# Nanobody substitutions against the putative regulatory protein DESAMIL20_588

The target is the bacterial putative regulatory protein DESAMIL20_588.

Target sequence: MKICVNIGFGSIVNKERVIAILSPDSTPIKKLKDEFKNTGKIIDATKGKKTRAILITDSGHIIMSAIAPQTLAERINET

Starting nanobody sequence: DVQLVESGGGLVQPGGSLRLSCAASESSLSGILMAWYRQGPGEQRELVAVINSRGYTLYADSVKGRFTISRDNAKNMVYLLMSNLRPEDTAVYYCNREYGGPWGQGTQVTVSS

In silico complex, binder last:
């Protein structure tokens, strides 16, 4: 079972800890803002490139990735 | 790919409850990020709730406190318990993997007095 997923530029996440994959342009901007204020835990895995996806984890972290959301979902849901 | 069938929709009065079911037939849902989406009349499909393999959940603000997503990996099912339903919850509800493949037919929920 593959448990670690590459989220760009060598950054790795435990796929079992991801709850949601959001587009930065998606409707739940309010939800993203509230999560940021509540946790204060933001991980920038973009290396300065355009953020393509926002990962929400069960630890309350928000992770920014330059990898497209569908690509991340495929990697996380890979069986 | 996973074949998903939604069921449990219907006509209900405001304030009522419904439990939606999502059954997978060809592959296990275990380990898969699962979600419920809905599409109201003339609207784009929107994310309602998500659940990960460990059972952690996240909800759209519009449904927090009223809807509960759950999963039963042994039965290969995902559920959406909807309480205190409002007319604006009227939509076709779909389950899928987050950013997943083809959509099923969905199940219609109509909240009308």
């Amino acid at each position: 079972m593959k448990i670690c997923v590459n989220i760009g530029f060598g950054s790795i996440v435990n796929k079992e800890r991801v709850i949601a994959i959001l587009s930065p342009d998606s409707t739940p901007i309010k939800k993203l803002k509230d999560e940021f204020k509540n946790t204060g835990k933001i991980i920038d895995a973009t290396k300065g490139k355009k953020t393509r996806a926002i990962l929400i984890t069960d630890s309350g972290h928000i992770i920014m990735s330059a990898i497209a959301p569908q690509t991340l979902a495929e990697r996380i849901n890979e069986t | 790919d996973v074949q998903l069938v939604e069921s449990g929709g219907g006509l209900v009065q405001p304030g009522g409850s419904l439990r939606l079911s999502c059954a997978a037939s060809e592959s296990s849902l275990s380990g898969i990020l699962m979600a419920w989406y809905r599409q109201g009349p003339g609207e784009q499909r929107e994310l309602v709730a998500v659940i990960n393999s460990r059972g952690y959940t996240l909800y759209a603000d519009s449904v927090k406190g009223r809807f509960t997503i759950s999963r039963d990996n042994a039965k290969n099912m995902v559920y959406l318990l909807m309480s205190n339903l409002r007319p604006e919850d009227t939509a076709v509800y779909y389950c899928n993997r987050e950013y997943g493949g083809p959509w099923g037919q969905g199940t219609q929920v109509t909240v009308s007095s």

All structures and binding outcomes here are computed predictions, untested by experiment.

## Mutant 1: I to Y at position 32, N to L at position 52

Predicted affinity falls sharply, and the starting design remains the baseline. In that design, binder I32 in CDR1 rests against target N77, while N52 in CDR2 hydrogen-bonds to the backbone of target E16 and V18. The mutant cannot be placed reliably, so its contacts are unknown. Leucine's side chain cannot form those bonds, which is one plausible cause.

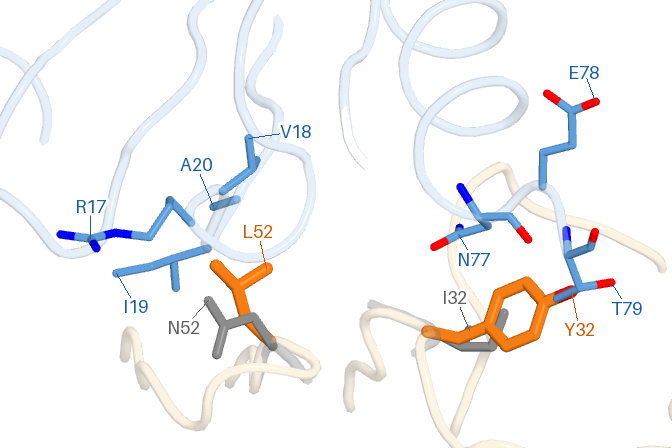
Binder N to L at position 52 and I to Y at position 32, overlaid on the baseline pose, with old side chains gray, new ones orange and target residues, including V18 and N77, blue. Only one of the repeated predictions is pictured each time, with dashes for its possible hydrogen bonds; the text counts only contacts that most of the models share.

## Mutant 2: L to Y at position 58, E to H at position 98

This pair is predicted to stabilize the complex greatly and becomes the baseline. Binder L58 touches only target I56, whereas tyrosine also reaches A20 and L22. In CDR3, H98 keeps glutamate's contact with target A20 and its hydrogen bond to the I21 backbone, and adds packing against I21.

Both rings plausibly cover this nonpolar strand surface better, although their contributions cannot be separated. The gain comes despite binder L33, V50 and R54 losing contact with target V18, I19 and R17, respectively.

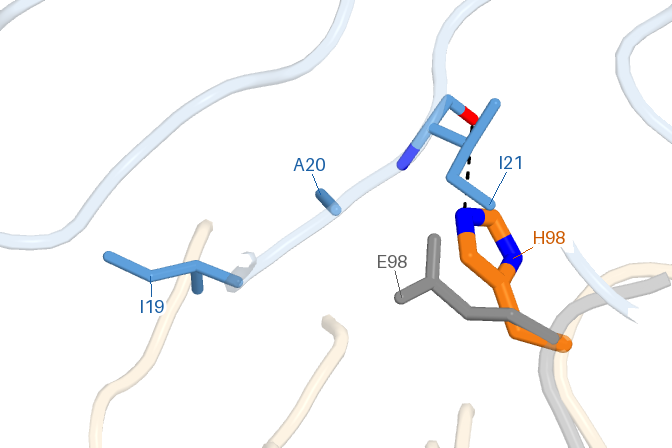
Binder E to H at position 98, beside target I19, A20 and I21.

## Mutant 3: H to F at position 98, Y to L at position 99

These substitutions are predicted to impair binding severely and are dropped. In the baseline, H98 and Y99 both hydrogen-bond to the target's I21 backbone. Y99 also bonds to the target's S23 backbone and lies against I21, P69, Q70 and A73. No dependable pose emerges for the mutant, but losing histidine's polar nitrogens or tyrosine's broad ring could loosen CDR3.

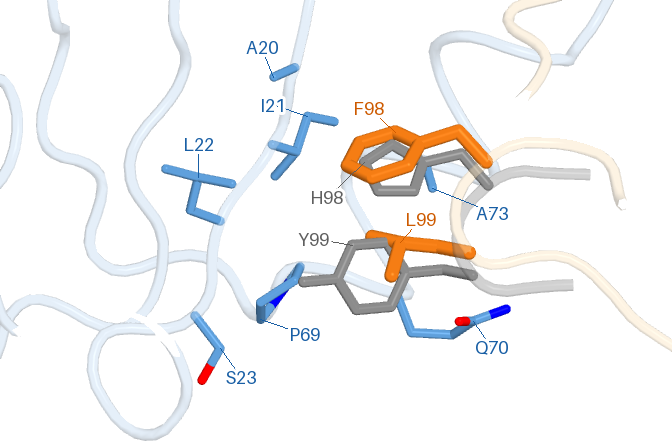
Binder H to F at position 98 and Y to L at position 99, near target I21 and P69.

## Mutant 4: G to S at position 31, V to D at position 50, Y to R at position 99

Predicted affinity decreases steeply, so the baseline stands. Binder G31 grazes target I76 and N77, V50 sits against target A20, and Y99 spans strand and helix. The mutant's placement is uncertain. Putting charges at positions 50 and 99, against largely nonpolar surfaces, may cost hydration without supplying a charged partner.

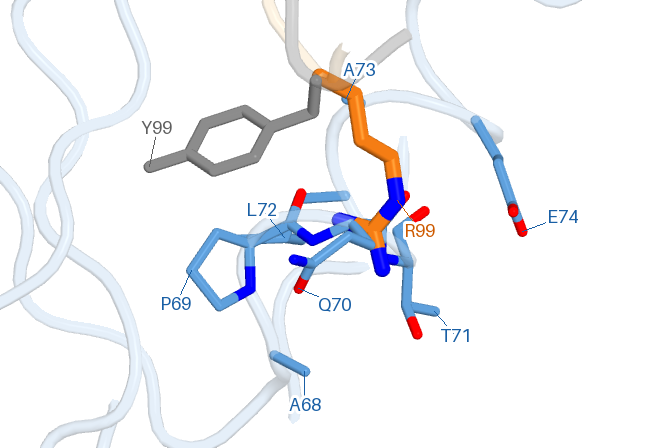
Binder Y to R at position 99, overlaid on the baseline pose near target P69, Q70 and A73.

## Mutant 5: L to I at position 29, I to N at position 32, Y to G at position 56

Predicted affinity rises, and all three substitutions join the baseline. Binder N32 retains isoleucine's packing against target N77 and adds a hydrogen bond to its backbone. Position 29 makes no lasting contact in either form. G56 gives up tyrosine's contacts with target I19 and D58, merely brushing I19. The new bond is an attractive explanation, but removing the ring may also help.

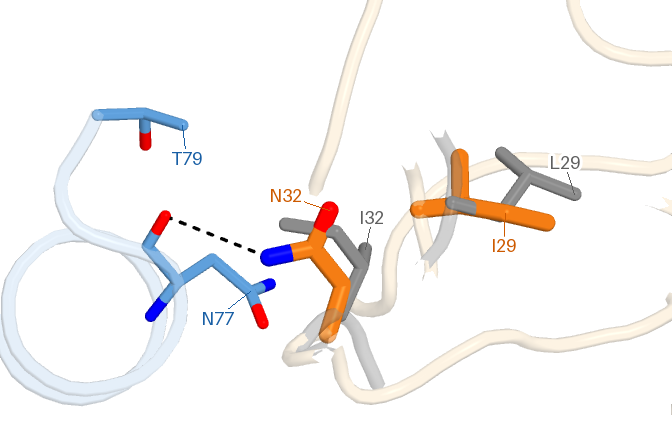
Binder I to N at position 32 and L to I at position 29, with target N77 and T79.

## Mutant 6: N to L at position 52, Y to N at position 99

The combination is predicted to destabilize the complex strongly and is discarded. It replaces both the binder amide that bonds to the backbone of target E16 and V18 and the ring that covers target I21, P69, Q70 and A73. Either loss could explain why no convincing binding arrangement appears.

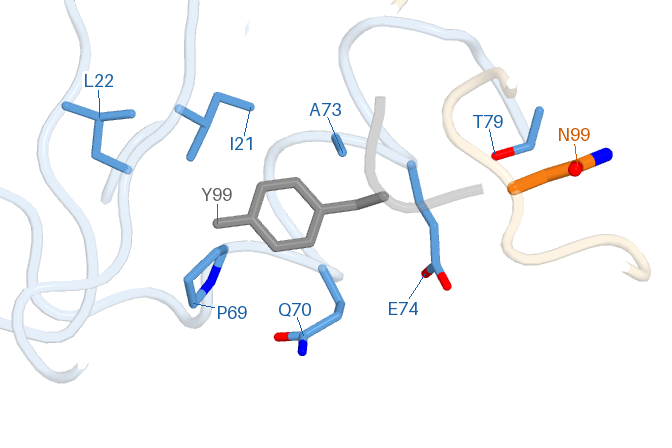
Binder Y to N at position 99, overlaid on the baseline pose near target I21 and Q70.

## Mutant 7: G to L at position 31, L to M at position 33

Predicted affinity falls, leaving the baseline unchanged. Despite its added bulk, binder L31 only skims target I76 and N77. M33 keeps leucine's contacts with target I21 and I76 and its backbone hydrogen bond to N77, but trades I19 for A73. Flexible methionine may fit this hydrophobic patch less well, or the loop may need glycine's conformational freedom.

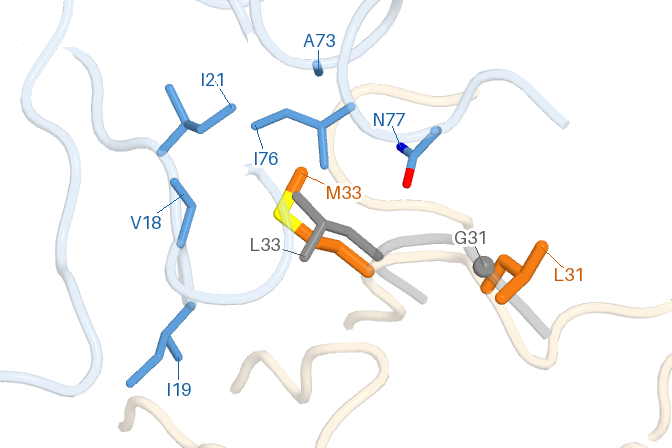
Binder L to M at position 33 and G to L at position 31, near target I19, A73 and I76.

## Mutant 8: N to I at position 52, R to H at position 54, Y to S at position 99

A large decrease in predicted affinity follows, and nothing is retained. With no trustworthy pose, we can reason only from the baseline. Isoleucine lacks the hydrogen-bonding amide of binder N52, mostly neutral histidine is unlikely to preserve R54's salt bridge to target D58, and serine is too small to cover the surface beneath Y99.

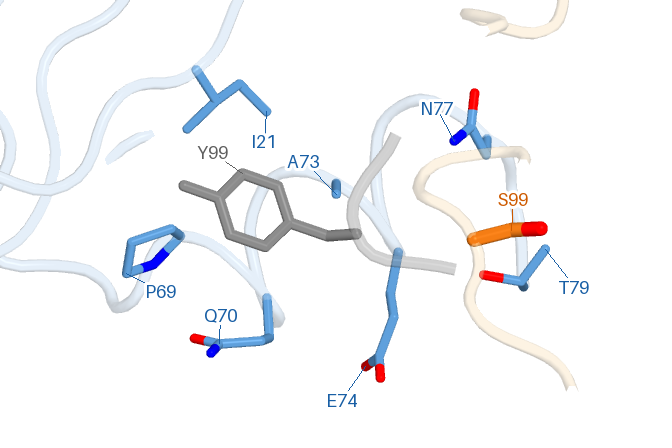
Binder Y to S at position 99, overlaid on the baseline pose near target I21 and A73.

## Mutant 9: L to W at position 33, R to S at position 54, Y to W at position 99

Together these are predicted to impair binding, so the baseline holds. Binder W99 preserves tyrosine's contacts and adds target S23, suggesting that another aromatic ring can fit. W33 gains target V18 and A20 but loses I21, and S54 forfeits the salt bridge to target D58. Binder N52 also loses its bond to target E16, while N32 and V50 lose packing. These losses may outweigh the added aromatic surface.

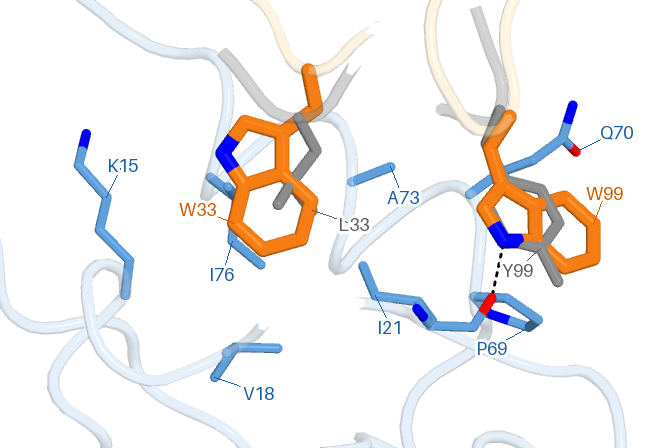
Binder Y to W at position 99 and L to W at position 33, near target V18, I21 and A73.

## Mutant 10: N to L at position 32, L to I at position 33, Y to L at position 58

Predicted affinity falls far below the baseline's, and the mutant is set aside. Binder L32 still touches target N77 but lacks asparagine's hydrogen bond. I33 keeps only target I76, losing I19, I21 and the backbone bond to N77, while L58 loses target I56. Hydrophobicity alone seems insufficient: isoleucine branches closer to the backbone than leucine and may not reach the same space.

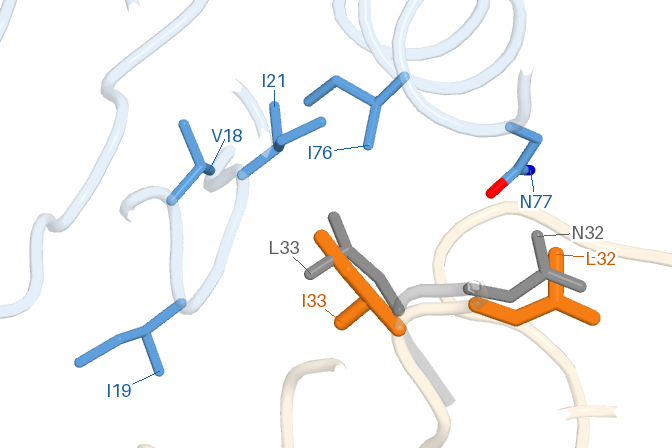
Binder L to I at position 33 and N to L at position 32, near target I76 and N77.

## Mutant 11: L to F at position 33, R to F at position 97

The two phenylalanines are predicted to destabilize the complex markedly and are not kept. Binder F33 exchanges target I21 for V18, and F97 loses arginine's faint contact with target N77 and T79. Binder Y99 also loses target Q70, although R54 gains a salt bridge to target E16 and H98 a backbone bond to target N77. Poor fit at position 33 may contribute, but these mixed changes do not explain so large a drop.

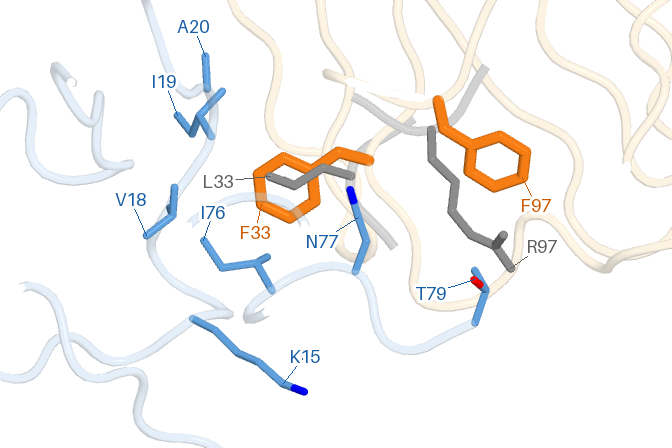
Binder L to F at position 33 and R to F at position 97, near target V18, I76 and T79.

## Mutant 12: N to D at position 52, Y to F at position 58

Predicted affinity decreases greatly, so the baseline stays. Binder F58 keeps tyrosine's packing partners, whereas D52 still touches target I19 but no longer bonds to E16 and V18. Charged aspartate cannot donate hydrogen bonds to backbone carbonyls, making it the likelier culprit. The missing tyrosine hydroxyl may also matter, as may binder L33 losing target I21.

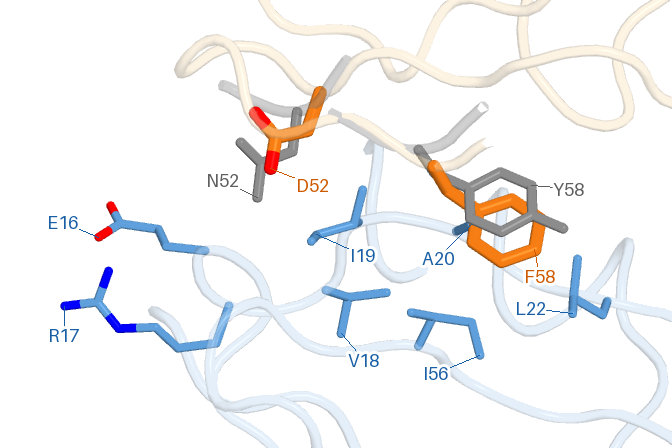
Binder Y to F at position 58 and N to D at position 52, near target E16, V18 and L22.

## Mutant 13: G to L at position 31, N to S at position 52

This pairing is predicted to impair binding heavily and is dropped. Binder L31 makes only glancing contact with target M1, I76 and N77. S52 keeps target I19 but loses the backbone bonds to E16 and V18. Serine can donate a hydrogen bond, so reach probably matters too, though the effect of L31 is not isolated.

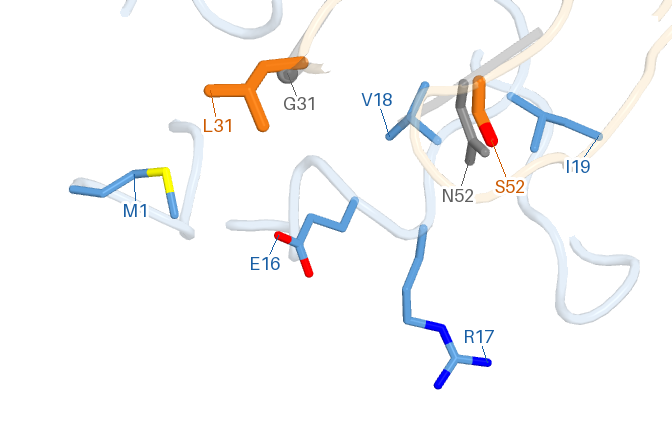
Binder N to S at position 52 and G to L at position 31, with target M1, E16 and V18.

## Mutant 14: L to T at position 33, G to Y at position 56

Predicted affinity falls steeply, and neither substitution is adopted. Binder Y56 regains its original contacts with target I19 and D58. T33, however, loses leucine's packing and backbone bond, scarcely reaching target I19 and N77. A short polar side chain probably leaves the hydrophobic patch underfilled.

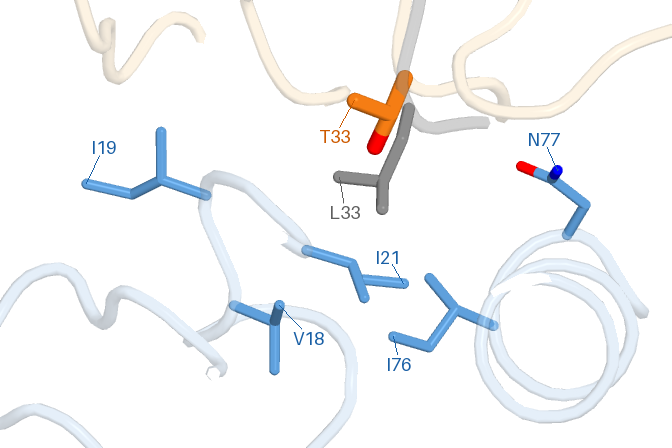
Binder L to T at position 33, beside target I19, I21 and I76.

## Mutant 15: L to R at position 33, R to E at position 54, R to L at position 97

The trio is predicted to destabilize the complex severely, and the baseline is retained. No reliable pose is found. Judging from the baseline, binder R33 would bring charge among the target's isoleucines, and E54 would face target D58 with a like charge, though target R17 is also close. L97 replaces an arginine with only marginal contacts.

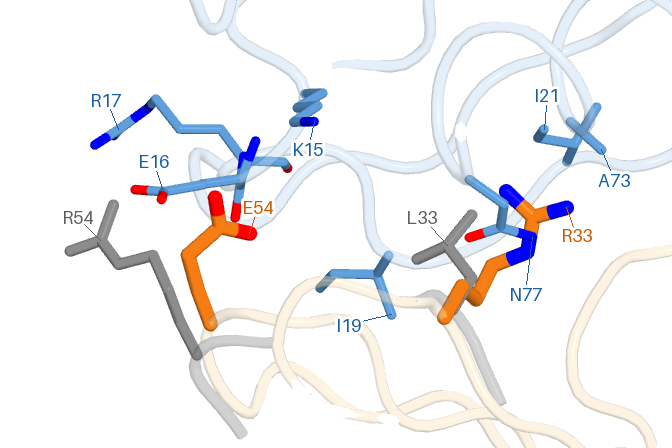
Binder L to R at position 33 and R to E at position 54, overlaid on the baseline pose near target E16, R17 and I19.

## Mutant 16: N to G at position 32, G to Y at position 56

Predicted affinity decreases sharply, so both are discarded. Binder G32 loses asparagine's hydrogen bond and most of its contact with target N77. Y56 again meets target I19 and D58, and H98 gains a backbone bond to target N77. Losing the amide may outweigh these gains, or tyrosine may itself be unfavorable here.

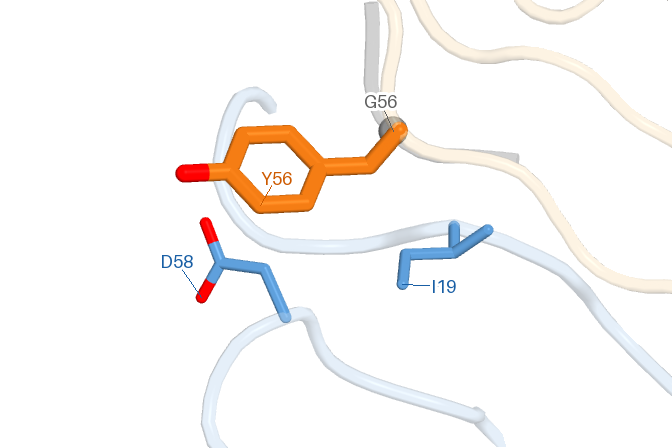
Binder G to Y at position 56, beside target I19 and D58.

## What the target wants from a binder

The best design combines mutants 2 and 5, with a confidently modelled interface and predicted affinity far above the start.

Final sequence: DVQLVESGGGLVQPGGSLRLSCAASESSISGNLMAWYRQGPGEQRELVAVINSRGGTYYADSVKGRFTISRDNAKNMVYLLMSNLRPEDTAVYYCNRHYGGPWGQGTQVTVSS

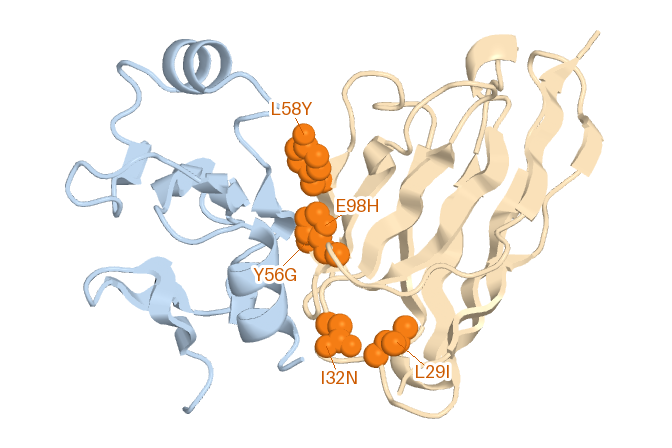
The final complex, with the target pale blue, the binder pale orange and side chains that differ from the start as orange spheres.

Because every mutant combines substitutions, preferences at single positions are inferences. The predictions favor well-fitted cover of the target's nonpolar surface: leucine at binder position 33 against target I19, I21 and I76, valine at 50 against A20, and tyrosine at 58 across A20, L22 and I56. In CDR3 they favor histidine at 98 and tyrosine at 99, both bonded to the target's I21 backbone, with the tyrosine reaching the neighboring helix.

Around this core, they favor asparagine at binder position 52 for the backbone of target E16 and V18, asparagine at 32 for that of N77, and arginine at 54 for D58. Glycine suffices at binder positions 31 and 56.

The predictions disfavor designs that put charge at positions 33 or 50, reshape leucine 33, replace the amide at 32 or 52, or remove the aromatic ring at 99.